Redesigning a nanobody against a bacterial phycobilisome protein

The target was a bacterial phycobilisome protein, or possibly one domain of it: MLQSSQLQTLRSRYLQLTNQTLPDLAKTRAFSVRFNHCFQRIILDNLFQTCWYEALESKTPAYQQLSTSQLEAAIDLAEAIIEQPDEYLNQLNDNSLRWRGHKN

The starting nanobody, numbered sequentially rather than by an antibody scheme, was: QVQLVESGGGLVQAGGSLRLSCAASGSTSIIYSMGWYRQAPGKERELVAAINLDDGDTYYADSVKGRFTISRDNAKNTVYLQMNSLKPEDTAVYYCAADTGDFEYDYWGQGTQVTVSS

Folding the sequences together gives this model.
């Protein structure tokens, strides 16, 4: 019961950050990406240090597959993107694209 | 696979308007967002406008805010860029791009020339 409630709270925070907070911030910051699915890709890839489809089932929403500690780490990444210079997000995006074979 | 075809470019006098179209075909259900980039001779390609096909959220570069409007026709998988109050600085080849979530902007059109004369 308490673990389920904590998990739901962390999932809601992660989704708020990636679906609302970060896309809104991208309207005024010099981020290399703009939309929710891009932020989710960047955060998840950097969490797993690879294309996240390698670490999770691709048919199930990623946020439903994360442990409490993984959600906390994903939230920490999202908050760091908010607090750090724009170059921090752009580096995380470069990492993601490199792991996916798009960028060296 | 996704194919993108741009149309609507041309020559127009400063202050005029053009409407660009980008028709997506193929596996279009995998497209999460679409956008317009432009590239002037000797310049780097820059993002002009983009639209999130899931929730309709939009982005505009500062240089085009208030003059350009991106929109979508869901029935035809077509994205439009309405370009008003055109300036000579807007002269460029305009490219449509699509983002499928695995790679940002995986698919690109061939480009359409927009020329704004003073």
């Amino acid at each position: 019961m308490l673990q389920s409630s904590q998990l739901q709270t962390l999932r809601s925070r992660y989704l708020q950050l990636t679906n609302q907070t970060l896309p809104d911030l991208a309207k005024t910051r010099a981020f290399s990406v703009r939309f929710n699915h891009c932020f989710q890709r960047i955060i998840l890839d950097n969490l797993f240090q690879t294309c996240w489809y390698e670490a999770l089932e691709s048919k199930t929403p990623a946020y439903q597959q994360l442990s409490t500690s993984q959600l906390e780490a994903a939230i920490d990444l999202a908050e760091a993107i908010i607090e750090q210079p724009d170059e921090y997000l752009n580096q995380l995006n470069d990492n993601s694209l490199r792991w996916r074979g798009h960028k060296n | 696979q996704v194919q993108l075809v741009e149309s609507g470019g041309g020559l127009v006098q400063a202050g005029g308007s053009l409407r660009l179209s980008c028709a997506a075909s193929g596996s279009t259900s995998i497209i999460y967002s679409m956008g317009w980039y432009r590239q002037a001779p000797g310049k780097e390609r820059e993002l002009v406008a983009a639209i999130n096909l899931d929730d309709g959220d939009t982005y505009y570069a500062d240089s085009v805010k208030g003059r350009f409007t991106i929109s979508r026709d869901n029935a035809k998988n077509t994205v439009y860029l309405q370009m008003n109050s055109l300036k000579p600085e807007d002269t460029a080849v305009y490219y449509c791009a699509a983002d499928t979530g695995d790679f940002e902007y995986d698919y690109w059109g061939q480009g359409t020339q927009v020329t704004v004369s003073s």

Every structure and outcome here was predicted by computer, and none was measured in an experiment.

The first variant changed tyrosine 32 to arginine in the binder's CDR1 loop, where the tyrosine had rested against the target's His37. The binding prediction was a large gain, and the variant became the parent sequence, the base for further replacements. Arg32 also lay against His37, while the binder's Glu104 lost its salt bridge to the target's Arg41. These contacts did not explain the improvement.

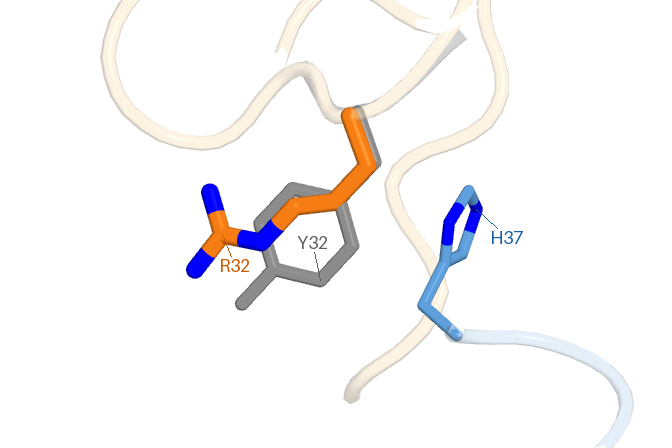
Tyrosine 32 to arginine beside the target's His37, with the old side chain in gray, the new one in orange and the target's residues in blue. Throughout, dashed lines are the polar contacts of just the one model drawn; the description keeps to bonds found in a majority of the models.

In CDR3, aspartate 99 to serine replaced a residue that hydrogen bonded to the target's His37. This led to a predicted loss of affinity, and the parent sequence was kept. Ser99 only grazed His37, probably because the shorter, uncharged side chain could not reproduce the carboxylate's hydrogen bond.

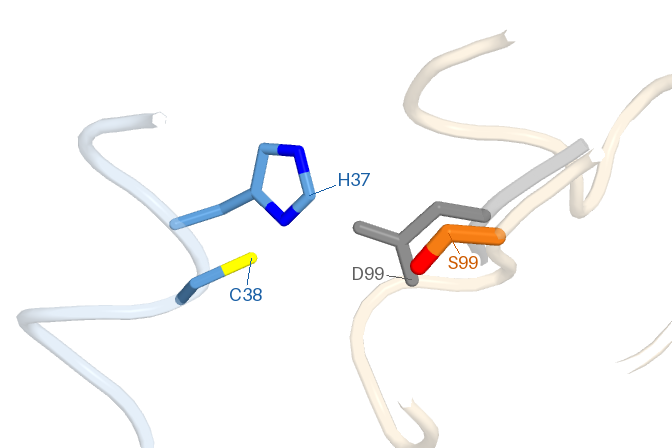
Aspartate 99 to serine, with the target's His37 and Cys38.

One variant paired isoleucine 51 to glutamate in CDR2 with glutamate 104 to tyrosine in CDR3. Ile51 had just brushed the target's Phe35, and Glu104 had no stable partner. Modelled binding was worse than that of the parent sequence, so both were dropped. Glu51 still only brushed Phe35, Tyr104 leaned on the target's Val33 and Cys38, and the binder's Phe103 picked up the target's Leu97. Position 51 usually faces a nanobody's core, where a charge would be costly, but neither replacement was tested alone.

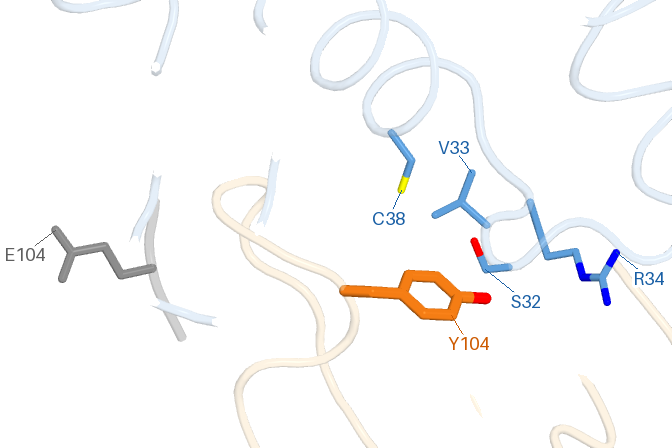
Glutamate 104 to tyrosine near the target's Val33 and Cys38, with the old binder overlaid on the new pose.

Another pairing combined aspartate 55 to asparagine in CDR2 with glutamate 104 to aspartate. Asp55 had made only glancing contact with the target's Asn36, and Glu104 was still without a stable partner. The pair was expected to strengthen the complex, and both replacements entered the parent sequence. Asn55 stayed at the margin, whereas Asp104 formed a salt bridge with the target's Arg41, hydrogen bonded to its Asn93 and sat against its Leu97. The shorter acid may have placed its charge better, though a contribution from Asn55 could not be excluded.

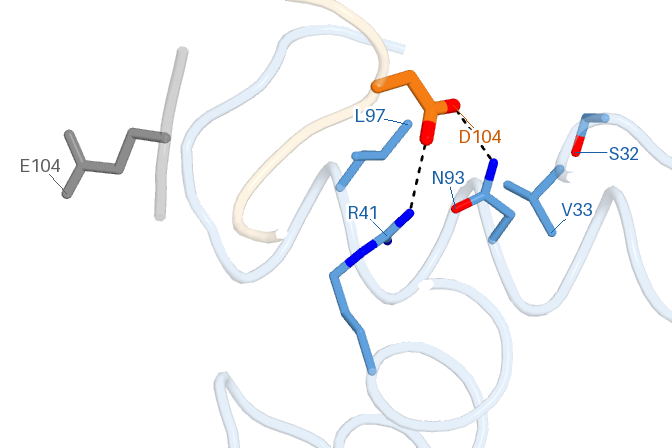
Glutamate 104 to aspartate near the target's Arg41, Asn93 and Leu97, with the old binder overlaid on the new pose.

Serine 33 to arginine altered a CDR1 residue that nestled against the target's Phe35. Computed affinity was far lower than that of the parent sequence, and serine stayed. The variant could not be placed reliably on the target, so its contacts were unknown. A long, charged side chain plausibly did not fit the space that serine had occupied.

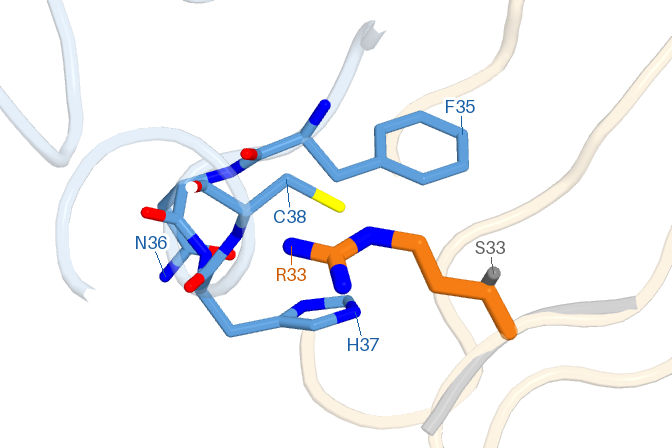
Serine 33 to arginine, overlaid on the parent's pose beside the target's Phe35, Asn36 and His37.

Arginine 32 to asparagine changed the neighboring residue, which lay against the target's His37. This variant lost a great deal of predicted affinity and was set aside. Asn32 still touched His37, but the binder's Asp57 came away from the target's Phe35. Since tyrosine, arginine and asparagine all reached His37, that contact alone could not account for arginine's advantage. Its length and charge may have mattered.

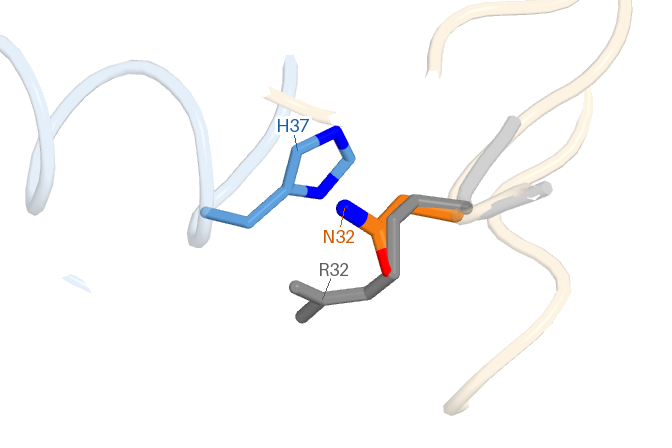
Arginine 32 to asparagine, with the target's His37.

Serine 33 to glutamine put a neutral amide where serine had met the target's Phe35. The prediction for binding was a loss, leaving the parent sequence unchanged. Gln33 touched both Phe35 and His37 on the target and hydrogen bonded to the histidine, but the binder's Asp99 lost its own bond to that residue. The new hydrogen bond seemed to have come at the price of a more useful one.

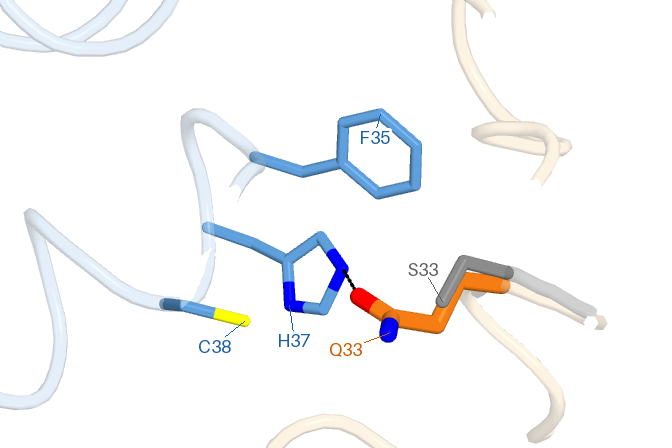
Serine 33 to glutamine, with the target's Phe35, His37 and Cys38.

Phenylalanine 103 to leucine and aspartate 104 to serine were made together in CDR3. Phe103 had lain across the target's Leu97, Arg100 and His102, while Asp104 had engaged its Arg41, Asn93 and Leu97. The result was a large predicted loss of affinity, and neither replacement was kept. No dependable binding arrangement emerged. Giving up a salt bridge and an aromatic ring at once may have left the loop poorly anchored, but their shares could not be separated.

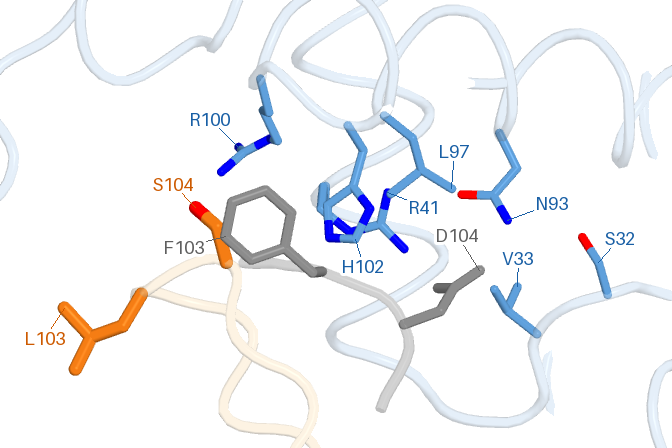
Phenylalanine 103 to leucine and aspartate 104 to serine, overlaid on the parent's pose near the target's Arg41, Asn93, Leu97, Arg100 and His102.

Serine 33 to tryptophan introduced an aromatic ring where serine had contacted the target's Phe35. Predicted binding was far worse than that of the parent sequence, and the variant was discarded. Its position on the target was uncertain. With arginine, glutamine and tryptophan all falling short despite their different chemistry, size was the likeliest common problem.

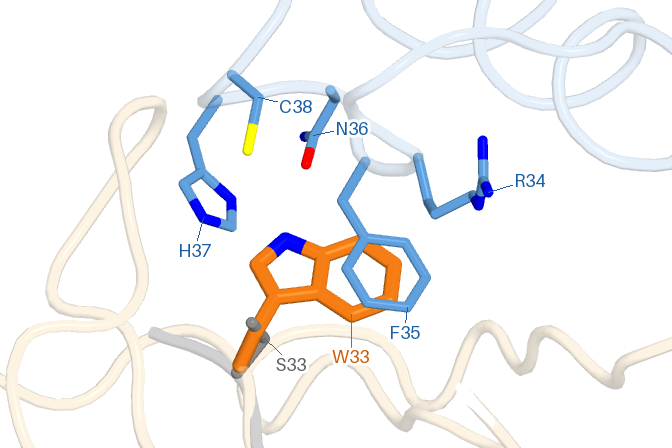
Serine 33 to tryptophan, overlaid on the parent's pose beside the target's Arg34 through Cys38.

Tyrosine 59 to leucine in CDR2 came with tyrosine 105 to phenylalanine in CDR3. Tyr59 had leaned on the target's Arg34, and Tyr105 had skimmed its Phe35. Together they were expected to weaken the complex greatly, so both tyrosines stayed. The variant had no trustworthy modelled placement. A flat aromatic ring suits an arginine partner in a way that leucine cannot, which made position 59 the stronger suspect, although the hydroxyl at 105 could also have mattered.

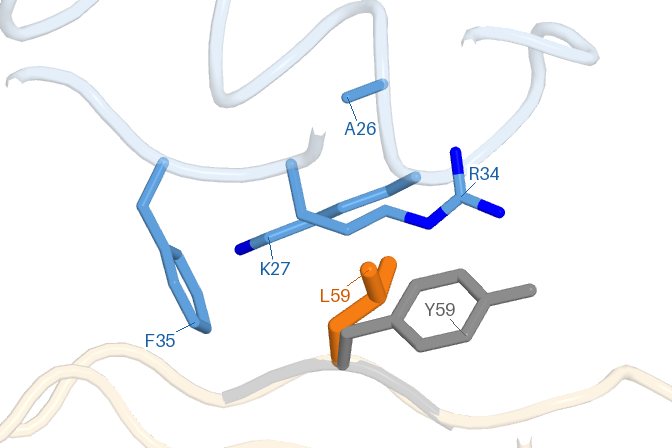
Tyrosine 59 to leucine, overlaid on the parent's pose near the target's Lys27, Arg34 and Phe35.

Tyrosine 59 to lysine changed only the residue that leaned on the target's Arg34. Affinity appeared far lower in the prediction, and the parent sequence stood. Again the complex was too uncertain for contacts to be read. Lysine would have brought a positive charge close to the target's Arg34 and Lys27, and, like leucine, it lacked the ring that this patch seemed to favor.

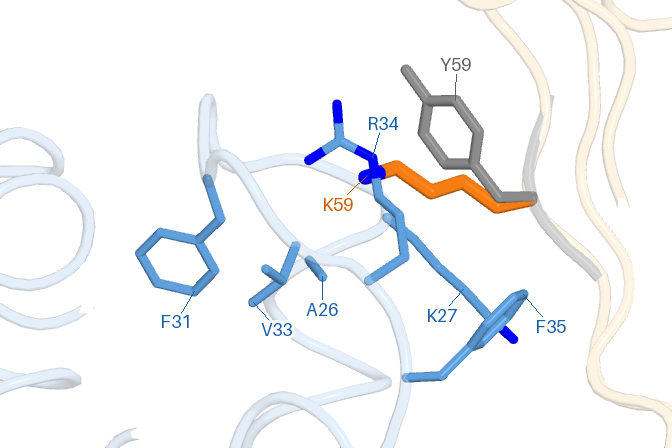
Tyrosine 59 to lysine, overlaid on the parent's pose near the target's Ala26, Lys27, Arg34 and Phe35.

Aspartate 102 to tyrosine replaced a CDR3 residue that formed a salt bridge with the target's Arg100. The variant gained predicted affinity and became the parent sequence. Tyr102 rested against Arg100 and made a backbone hydrogen bond to it, while the binder's Gly101 lost a backbone hydrogen bond to the target's Arg41. Salt bridges near solvent often contribute little, so a broad ring against the arginine may have been worth more than the charge pair.

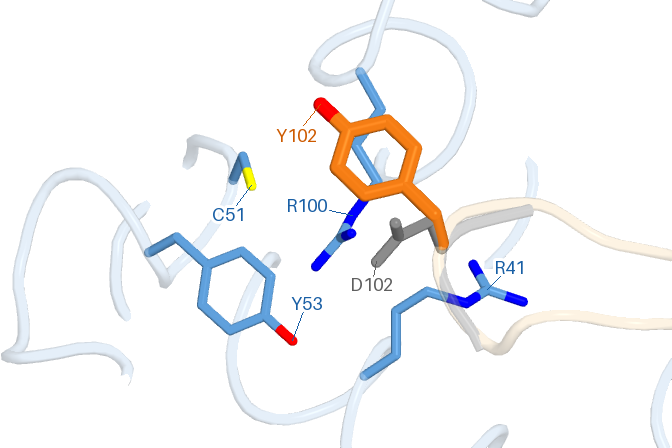
Aspartate 102 to tyrosine, with the target's Arg41, Cys51, Tyr53 and Arg100.

Asparagine 55 to tyrosine changed a residue that had only just reached the target's Asn36. The computed verdict on binding was a loss, and asparagine was retained. Tyr55 made faint contact with the target's Asn19 and Asn36. The ring apparently found no surface to settle on, though such light contacts did not explain the decline.

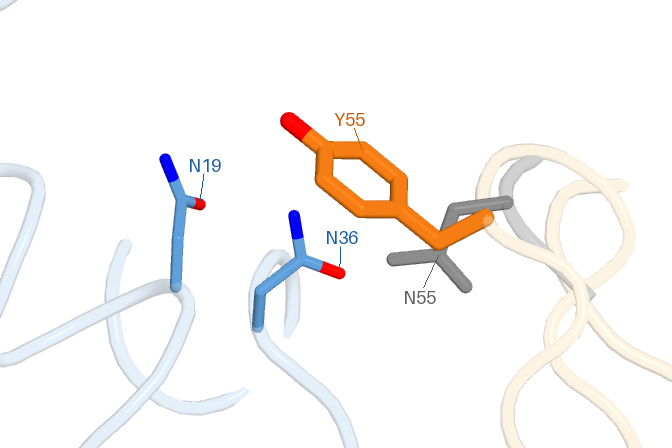
Asparagine 55 to tyrosine, with the target's Asn19 and Asn36.

Asparagine 52 to serine shortened a CDR2 side chain that sat against the target's Phe35 and hydrogen bonded to its Asn36. A large predicted loss of affinity followed, and the replacement was dropped. Ser52 kept the Phe35 contact but not the hydrogen bond. Serine was probably too short to reach Asn36, suggesting that this bond was an important anchor.

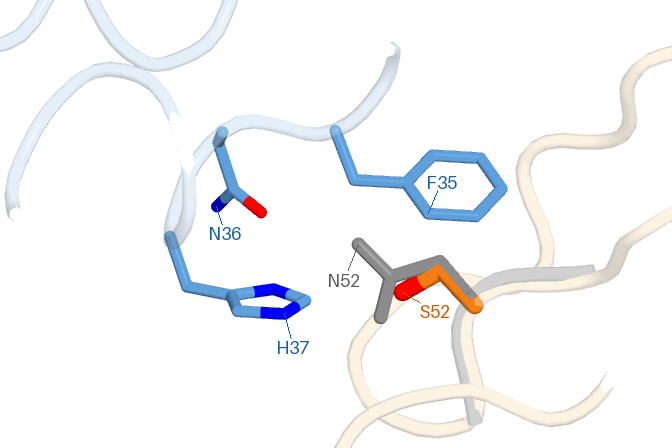
Asparagine 52 to serine, with the target's Phe35, Asn36 and His37.

Phenylalanine 103 to glutamate exchanged a ring that covered the target's Leu97, Arg100, Gly101 and His102 for an acid. Predicted binding was about level with that of the parent sequence, which was kept. The binder shifted, however. Glu103 lay against the target's Val33, Arg34, Phe35 and Cys38, hydrogen bonded to the backbone of Arg34 and Phe35, and formed a salt bridge with Arg34.

Elsewhere, the binder's Gly101 regained its backbone bond to the target's Arg41, and its Tyr102 met the target's Arg41 and Leu97. Three links from binder to target disappeared: Asp99 to His37, the backbone bond from Tyr102 to Arg100, and the salt bridge from Asp104 to Arg41. The gains and losses seemed roughly to cancel.

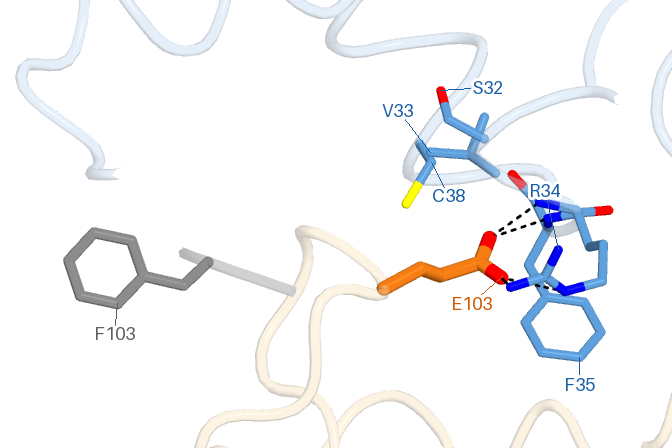
Phenylalanine 103 to glutamate near the target's Val33, Arg34, Phe35 and Cys38, with the old binder overlaid on the new pose.

Asparagine 52 to lysine lengthened the side chain that engaged the target's Phe35 and Asn36. It was expected to weaken the complex severely and was not adopted. No reliable docking arrangement was found. Since both a shorter and a longer side chain fared badly, the site probably depended on the particular reach and hydrogen bonding of asparagine's amide.

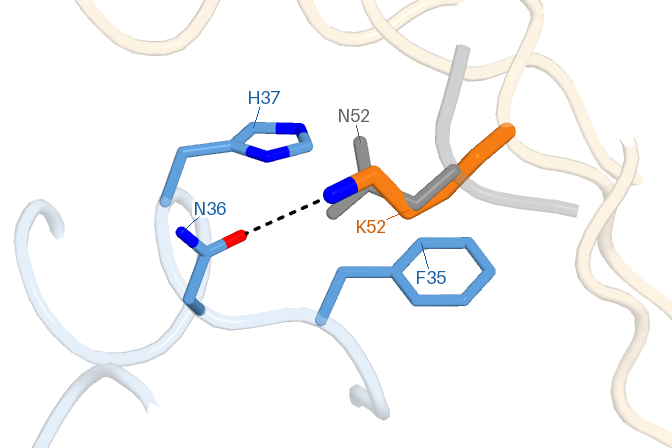
Asparagine 52 to lysine, overlaid on the parent's pose beside the target's Phe35, Asn36 and His37.

Glycine 101 to arginine added a side chain where CDR3 had lightly touched the target's His37, Arg41 and Arg100. Modelled affinity was far lower than that of the parent sequence, so glycine stayed. Arg101 made a backbone hydrogen bond to the target's Tyr53, and the binder's Asp104 made one to the target's His102. Meanwhile, the binder's Asp57, Tyr102 and Phe103 lost their packing against the target's Phe35, Arg100 and Leu97, respectively. A bulky positive residue near two target arginines may have pushed the loop out of place.

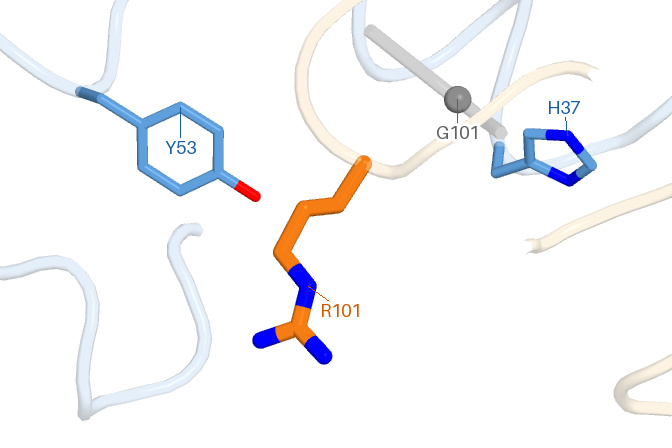
Glycine 101 to arginine, with the target's His37 and Tyr53.

The best design overall carried tyrosine 32 to arginine, aspartate 55 to asparagine, aspartate 102 to tyrosine and glutamate 104 to aspartate. Its predicted binding was far better than that of the starting nanobody, and its interface was modelled with moderate confidence. Its sequence was: QVQLVESGGGLVQAGGSLRLSCAASGSTSIIRSMGWYRQAPGKERELVAAINLDNGDTYYADSVKGRFTISRDNAKNTVYLQMNSLKPEDTAVYYCAADTGYFDYDYWGQGTQVTVSS

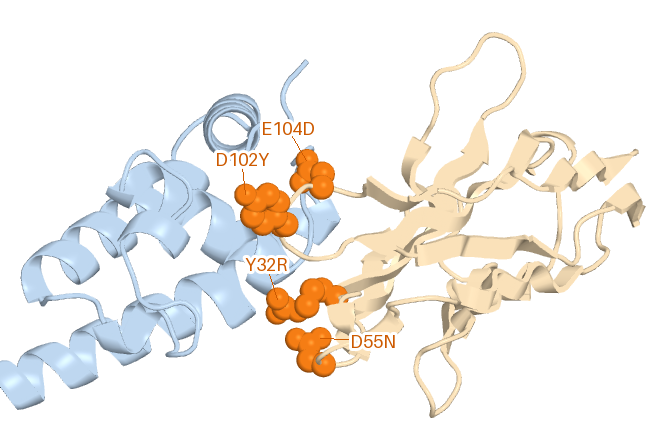
The whole final complex, with the target in pale blue, the binder in pale orange and the side chains that differ from the start as orange spheres.

The predictions favored a binder that held two patches of this target. The first ran from the target's Arg34 to His37. There the binder did best with arginine at 32 and a hydrogen-bonding aspartate at 99 against His37, a small serine at 33 beside Phe35, asparagine at 52 bonded to Asn36, and an aromatic tyrosine at 59 against Arg34 and nearby Lys27. The binder's Ala50 and Asp57 also lined Phe35 but were never varied.

The second patch, the target's Arg41, Asn93, Leu97 and Arg100, was covered by CDR3. Here the predictions favored glycine at binder position 101, a tyrosine ring at 102 and a short acid at 104, although that aspartate was only introduced together with Asn55. Position 103 accepted either phenylalanine or, with a shifted pose, glutamate. The predictions argued against bulk at binder positions 33 and 55, shortening the hydrogen-bonding side chains at 52 and 99, and long, positively charged side chains at 33, 52, 59 and 101.